# Fitting a nanobody around a glutamate on a lipocalin-like protein

A glutamate on one strand of the target, a lipocalin-like domain-containing protein from Cyanophyceae, engaged the starting nanobody through charge, packing and hydrogen bonds. All structures and binding effects described here, however plausible, were computed rather than measured.

Target: MTQGTEMTDSIVSKDALVGTWKLVEVKSVDNQQKISYPYGENPVGYTIYTQEGYMSSSIIMRNRLGLGLPIQEIFNMAYGGKAKITNLFKYLRATVRYIQAGNKYASYICKYEIRDNKLIYHIEVSLVPDFIGTDLEMAFEISEDTLVITRLYGDNKDNSVIASWQRVS

Starting nanobody: EVQLVESGGGLVQPGGSLRLSCAASGFTFDIYRMSWVRQAPGKGLEWIGRILIIGSTNYNPSLQSLVTISRDNSKNTLYLQMNSLRAEDTATYYCARENLFDNEMDYWGQGTTVTVSS

Predicted complex (target, then binder):
Amino acid sequence: MTQGTEMTDSIVSKDALVGTWKLVEVKSVDNQQKISYPYGENPVGYTIYTQEGYMSSSIIMRNRLGLGLPIQEIFNMAYGGKAKITNLFKYLRATVRYIQAGNKYASYICKYEIRDNKLIYHIEVSLVPDFIGTDLEMAFEISEDTLVITRLYGDNKDNSVIASWQRVS
Amino acid sequence: EVQLVESGGGLVQPGGSLRLSCAASGFTFDIYRMSWVRQAPGKGLEWIGRILIIGSTNYNPSLQSLVTISRDNSKNTLYLQMNSLRAEDTATYYCARENLFDNEMDYWGQGTTVTVSS
Repeated sequence: MTQGTEMTDSIVSKDALVGTWKLVEVKSVDNQQKISYPYGENPVGYTIYTQEGYMSSSIIMRNRLGLGLPIQEIFNMAYGGKAKITNLFKYLRATVRYIQAGNKYASYICKYEIRDNKLIYHIEVSLVPDFIGTDLEMAFEISEDTLVITRLYGDNKDNSVIASWQRVS
Repeated sequence: EVQLVESGGGLVQPGGSLRLSCAASGFTFDIYRMSWVRQAPGKGLEWIGRILIIGSTNYNPSLQSLVTISRDNSKNTLYLQMNSLRAEDTATYYCARENLFDNEMDYWGQGTTVTVSS
């Protein structure tokens, strides 16, 4: 069983990953084989791998609602400018929309390596702060123009996320 | 429930060809790697090859010139084409699903028997 897999696998080098990849699809499969689409059926995203051993990835669900605030007011919130509170309801709505938008966004920058034919990300920057300093271990398959990445999750690691990517460069 | 059902086995003369099928159900077929394995009478399991999610194949080097693995995701079916069959290819042939993360096979079919004899 396990011995047969060693005979046919070639060592995949980091060079095969280097470049820019456009997201095609993200599926989640639970332990009862139920499929869901955490970023919708038509997500948007890119992953970039560098020769120096860094990667950057951003994935979003399409059609996330904007905060409903003027752009300058959003900049003020981000960079410590004075908030202009002229309508409390408007700000409460923006807060809810910010949480909803963030829940449909995945973003991280990692050092990456290939170890034992697995792709390992050492997370250094992440939208979700709790991921910083943690590692992700993923199975992957790669051809000249296609990359498929599989990650396990859940308490017993019996759920899977499968992301498919197409090479841009 | 995961089910794998092999078919297409039988008696074939030396030098002949045969195509085996494996009908899959109870899981999302197109996101799993699939393997063929055989067991000759009185012998251990011999891995034949696999087909990856991306459609590429890996083969046992000793069998590479004799076999071709393919899949039809629209029919949830895995295929094994065997050519130039010899008496030593007499075996029970199994399809197996590889788990999503490593190369371990988590579900097996019941097998189909191929007998190569004049």

That glutamate, E141, met the binder's CDR1 and CDR2 loops. Numbering is sequential along each chain and follows no antibody scheme. Every substitution was made in the binder, starting from the best design so far, called the incumbent.

## 1. T57→A

T57→A left predicted binding essentially unchanged and was not kept. This CDR2 threonine had no stable target contact, and the variant's pose was uncertain.

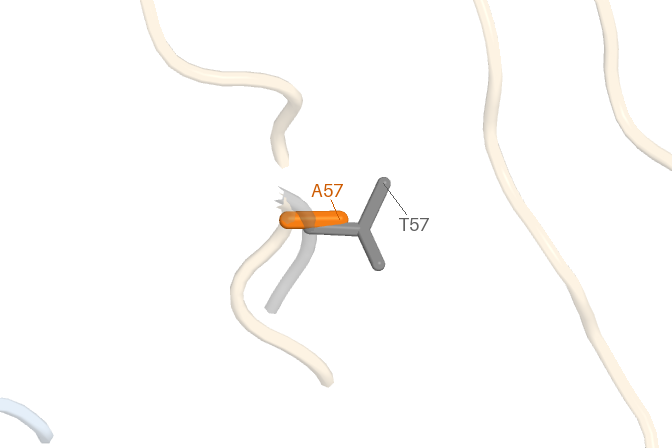
T57→A, with the old side chain gray and the new orange; target residues, blue in other close-ups, are too distant to appear. Throughout, dashed lines are the polar contacts of just the one model drawn; the description keeps to bonds found in a majority of the models.

## 2. F101→M

With F101→M, predicted affinity rose, giving a new incumbent. In CDR3, methionine preserved the backbone hydrogen bond to target K118 and the packing against K118, M138, A139 and L152. Contact with target E137 disappeared, as did that between binder F27 and target Q33. A flexible chain may have fitted better than a rigid ring.

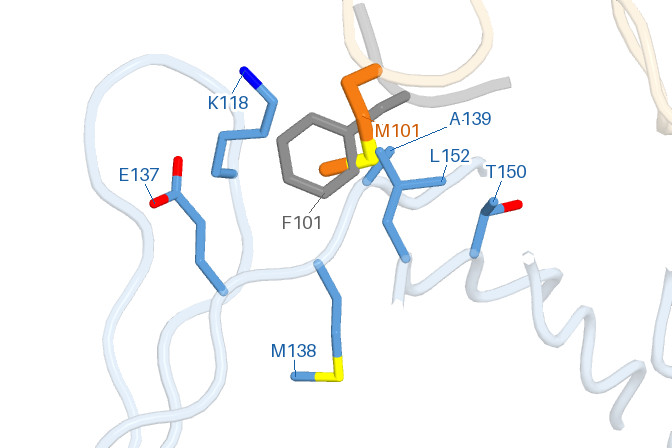
F101→M beside target K118, M138, A139 and L152.

## 3. I54→L + M101→V

Predicted affinity was far lower for I54→L + M101→V. In the incumbent's CDR2, I54 lay against target E141, I142, S143, T146 and V148. The variant could not be placed reliably. Both substitutions kept hydrophobic character, suggesting that shape mattered at one position or both.

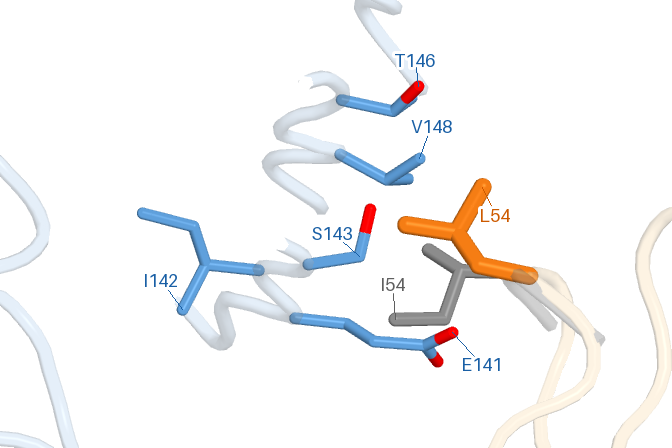
I54→L beside target E141, I142 and V148.

## 4. T28→Y + R50→Y

T28→Y + R50→Y reduced predicted binding. In CDR1, Y28 kept only the backbone part of threonine's hydrogen bonding to target Q33, but packed against K27, V29 and I35. It also hydrogen-bonded to K27, which lost its salt bridge to binder D30, possibly a poor exchange. In CDR2, Y50 merely grazed target T8, whereas the incumbent's R50 had no consistent partner.

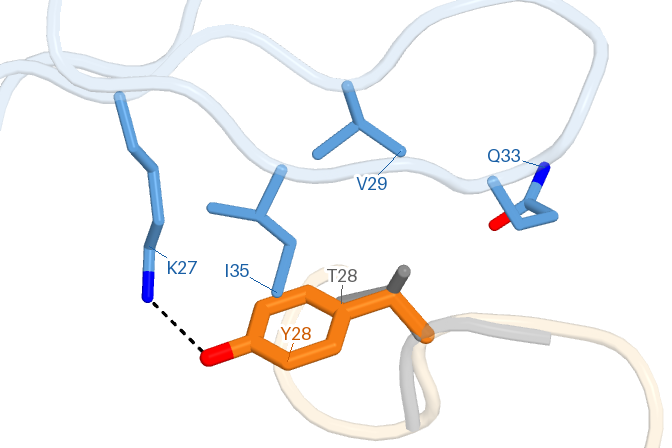
T28→Y beside target K27, V29, Q33 and I35.

## 5. R50→T + I54→W

Predicted affinity fell sharply with R50→T + I54→W, and no dependable pose emerged. Tryptophan may have been too bulky for the space I54 occupied, although removing the arginine could also have contributed.

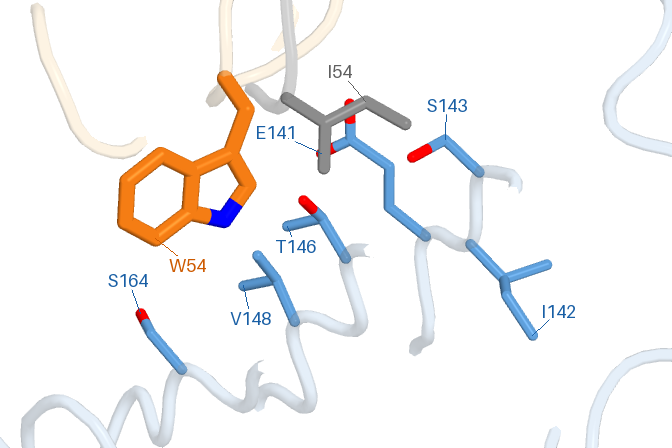
I54→W beside target E141, S143, T146 and V148.

## 6. N99→L

After N99→L, predicted binding was about the same, so the incumbent stayed. Neither residue at this CDR3 position consistently touched the target. The pose shifted, bringing binder W47, R50 and L100 into contact with target M7, D9 and A139, respectively, without evident benefit.

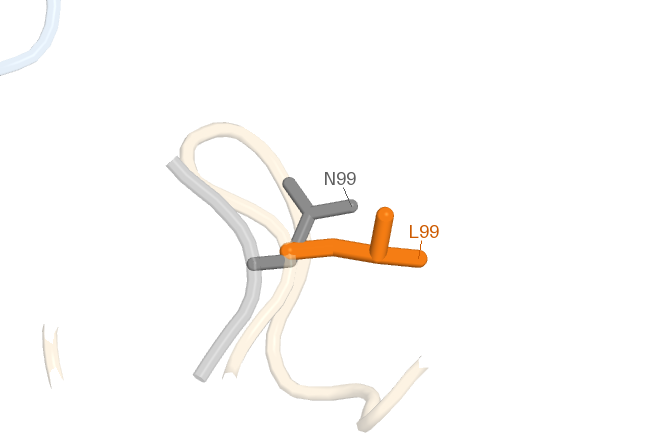
N99→L, with no target residue near enough to draw.

## 7. I53→R

I53→R made the nanobody far less likely to bind, by the model. This CDR2 isoleucine had rested against target E141 and V148, with a backbone hydrogen bond to E141. Arginine offered a complementary charge but gave no reliable pose, perhaps because the position required compact, nonpolar packing.

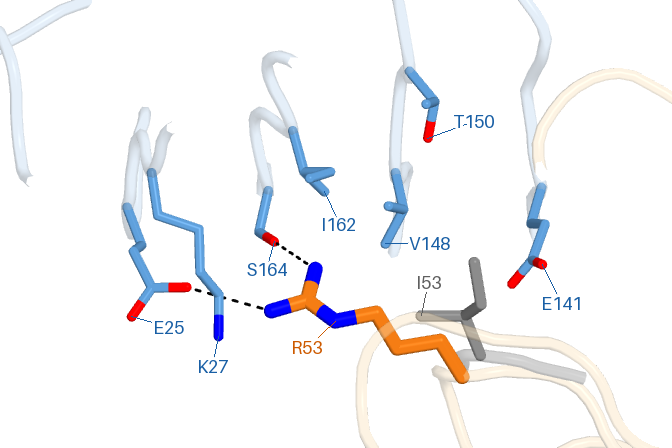
I53→R beside target E141, V148, T150 and I162.

## 8. L52→R + M101→G

The pair L52→R + M101→G lowered predicted affinity. In CDR2, R52 packed against target E141 as leucine had, and added a salt bridge to it. G101 retained the backbone bond to target K118 but lost all of methionine's packing, and in the shifted pose binder L100 left target T150. These losses plausibly outweighed both the bridge and the new contacts of binder F27 and Y32 with target Q33.

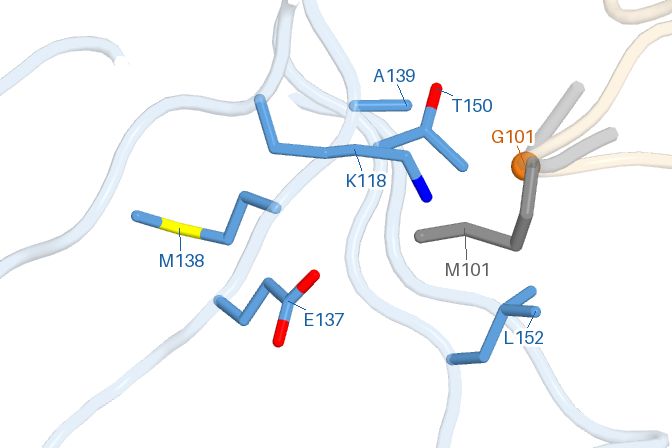
M101→G beside target K118, M138, A139 and L152.

## 9. I53→H

Predicted binding was greatly reduced by I53→H. The variant's placement was uncertain, but a flat, polar ring probably could not reproduce isoleucine's fit against target E141 and V148.

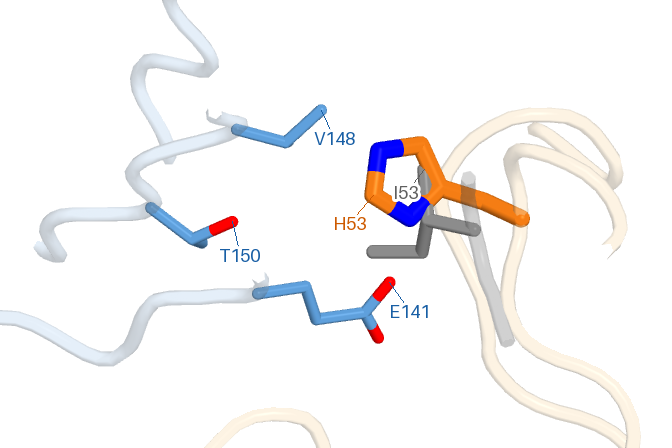
I53→H, laid onto the earlier design's pose, beside target E141, V148 and T150.

## 10. R50→H + I54→Q

For R50→H + I54→Q, predicted affinity was much lower. No trustworthy pose was available to explain why. Polar glutamine may have compromised the broad packing of I54, though its effect could not be separated from that of histidine.

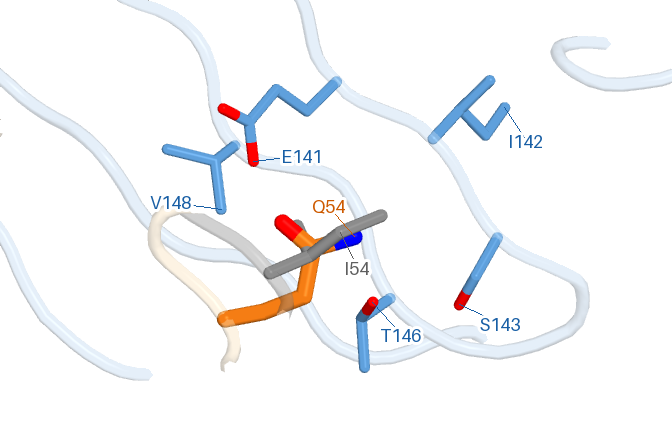
I54→Q beside target E141, I142, T146 and V148.

## 11. L52→R + N58→I

Predicted affinity rose sharply with L52→R + N58→I, and both joined M101 in the incumbent. Leucine had only packed against target E141; arginine added a salt bridge to it and a hydrogen bond to the backbone of I142. Also in CDR2, I58 lay against target D9, where asparagine had made no lasting contact. As the pose shifted, binder W47 met target M7 and binder R50 paired with D9. Neither substitution was tested alone, so the gain belonged to the pair.

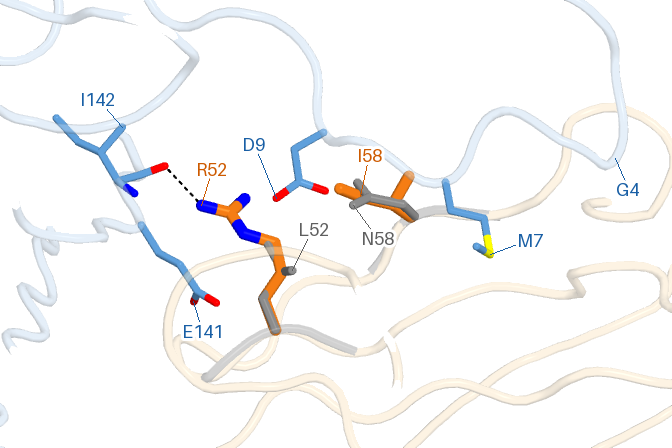
L52→R + N58→I beside target M7, D9, E141 and I142.

## 12. T28→R

T28→R gave lower predicted affinity than the new incumbent. Arginine kept the packing against target V29 and I35 and the backbone bond to Q33, but its side chain only leaned on Q33 where threonine's had hydrogen-bonded. As in variant 4, losing that bond may have mattered.

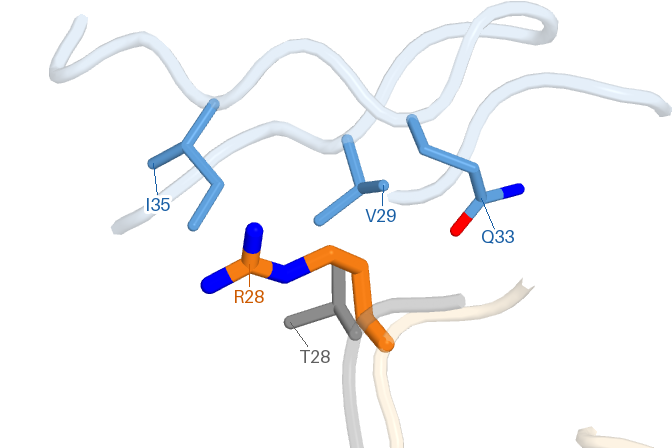
T28→R beside target V29, Q33 and I35.

## 13. I53→L + N103→G

By the model, I53→L + N103→G was far less likely to bind. L53 still engaged target E141 but lost V148, while G103 in CDR3 gave up glancing contacts with target T8 and D9. The pose moved, separating binder W47 from target M7. Leucine's different branching may have hurt, as may glycine's flexibility.

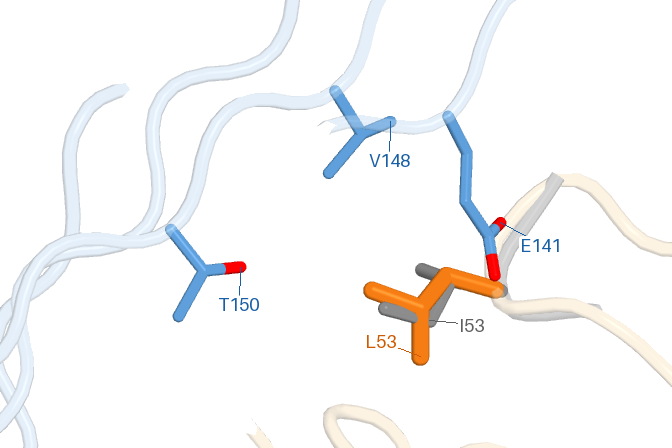
I53→L beside target E141, V148 and T150.

## 14. I53→Y

With I53→Y, predicted affinity fell steeply. Tyrosine contacted target V148 and I162 and kept the backbone bond to E141, but no longer packed against that glutamate. Binder R52 lost its salt bridge to E141, and binder L100 left target L152, suggesting that the large ring disturbed other parts of the interface.

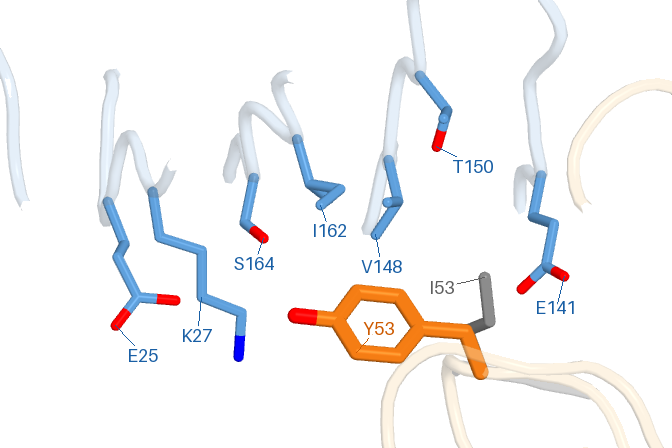
I53→Y beside target E141, V148 and I162.

## 15. L100→Q

L100→Q improved predicted binding and was kept. In CDR3, glutamine preserved leucine's packing against target T150 and L152 and added a hydrogen bond to S160. Its amide tip probably suited this partly polar surface.

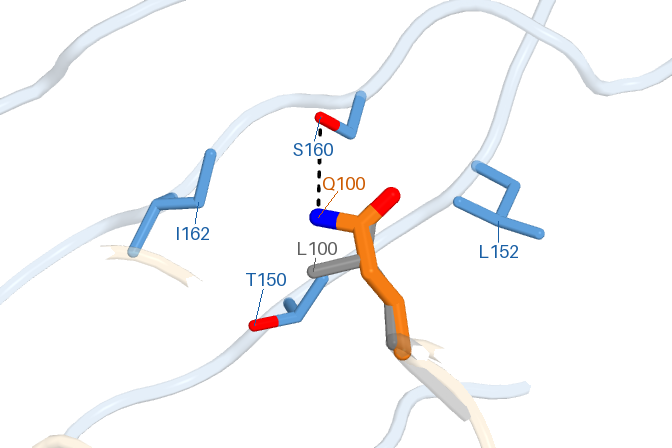
L100→Q beside target T150, L152, S160 and I162.

## What the target wants from a binder

The best design, variant 15, carried L52→R + N58→I + L100→Q + F101→M. Its interface was confidently modelled, and its predicted affinity was far higher than the starting nanobody's.

Final nanobody: EVQLVESGGGLVQPGGSLRLSCAASGFTFDIYRMSWVRQAPGKGLEWIGRIRIIGSTIYNPSLQSLVTISRDNSKNTLYLQMNSLRAEDTATYYCARENQMDNEMDYWGQGTTVTVSS

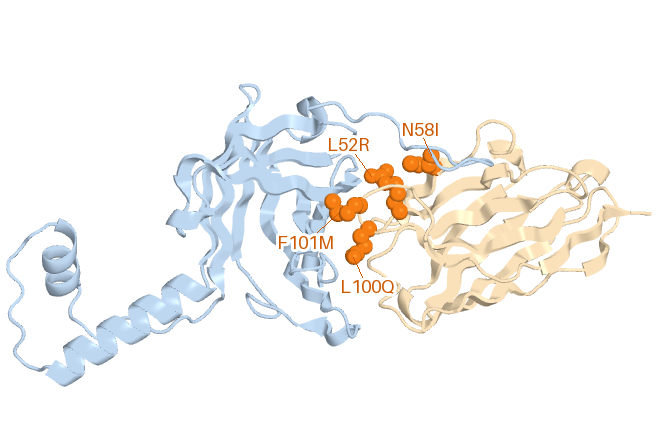
The final complex, with the target pale blue, the binder pale orange and side chains that differ from the start as orange spheres.

The predictions favored surrounding target E141 with positive charge from binder R33 and R52 and with compact, branched isoleucines at 53 and 54, which also reached target V148. Nearby, binder W47, R50 and I58 held the target loop bearing M7 and D9. In CDR3, the preference was for flexible, hydrophobic methionine at 101 and a glutamine able to pack and hydrogen-bond at 100. In CDR1, it was for a small threonine at 28 bonding to target Q33, with binder D30 paired to target K27.

The predictions disfavored large side chains at binder position 28 and every replacement tried for I53. Replacing I54, or shortening M101 to valine or glycine, also accompanied lower predicted affinity, although those substitutions were only examined alongside others.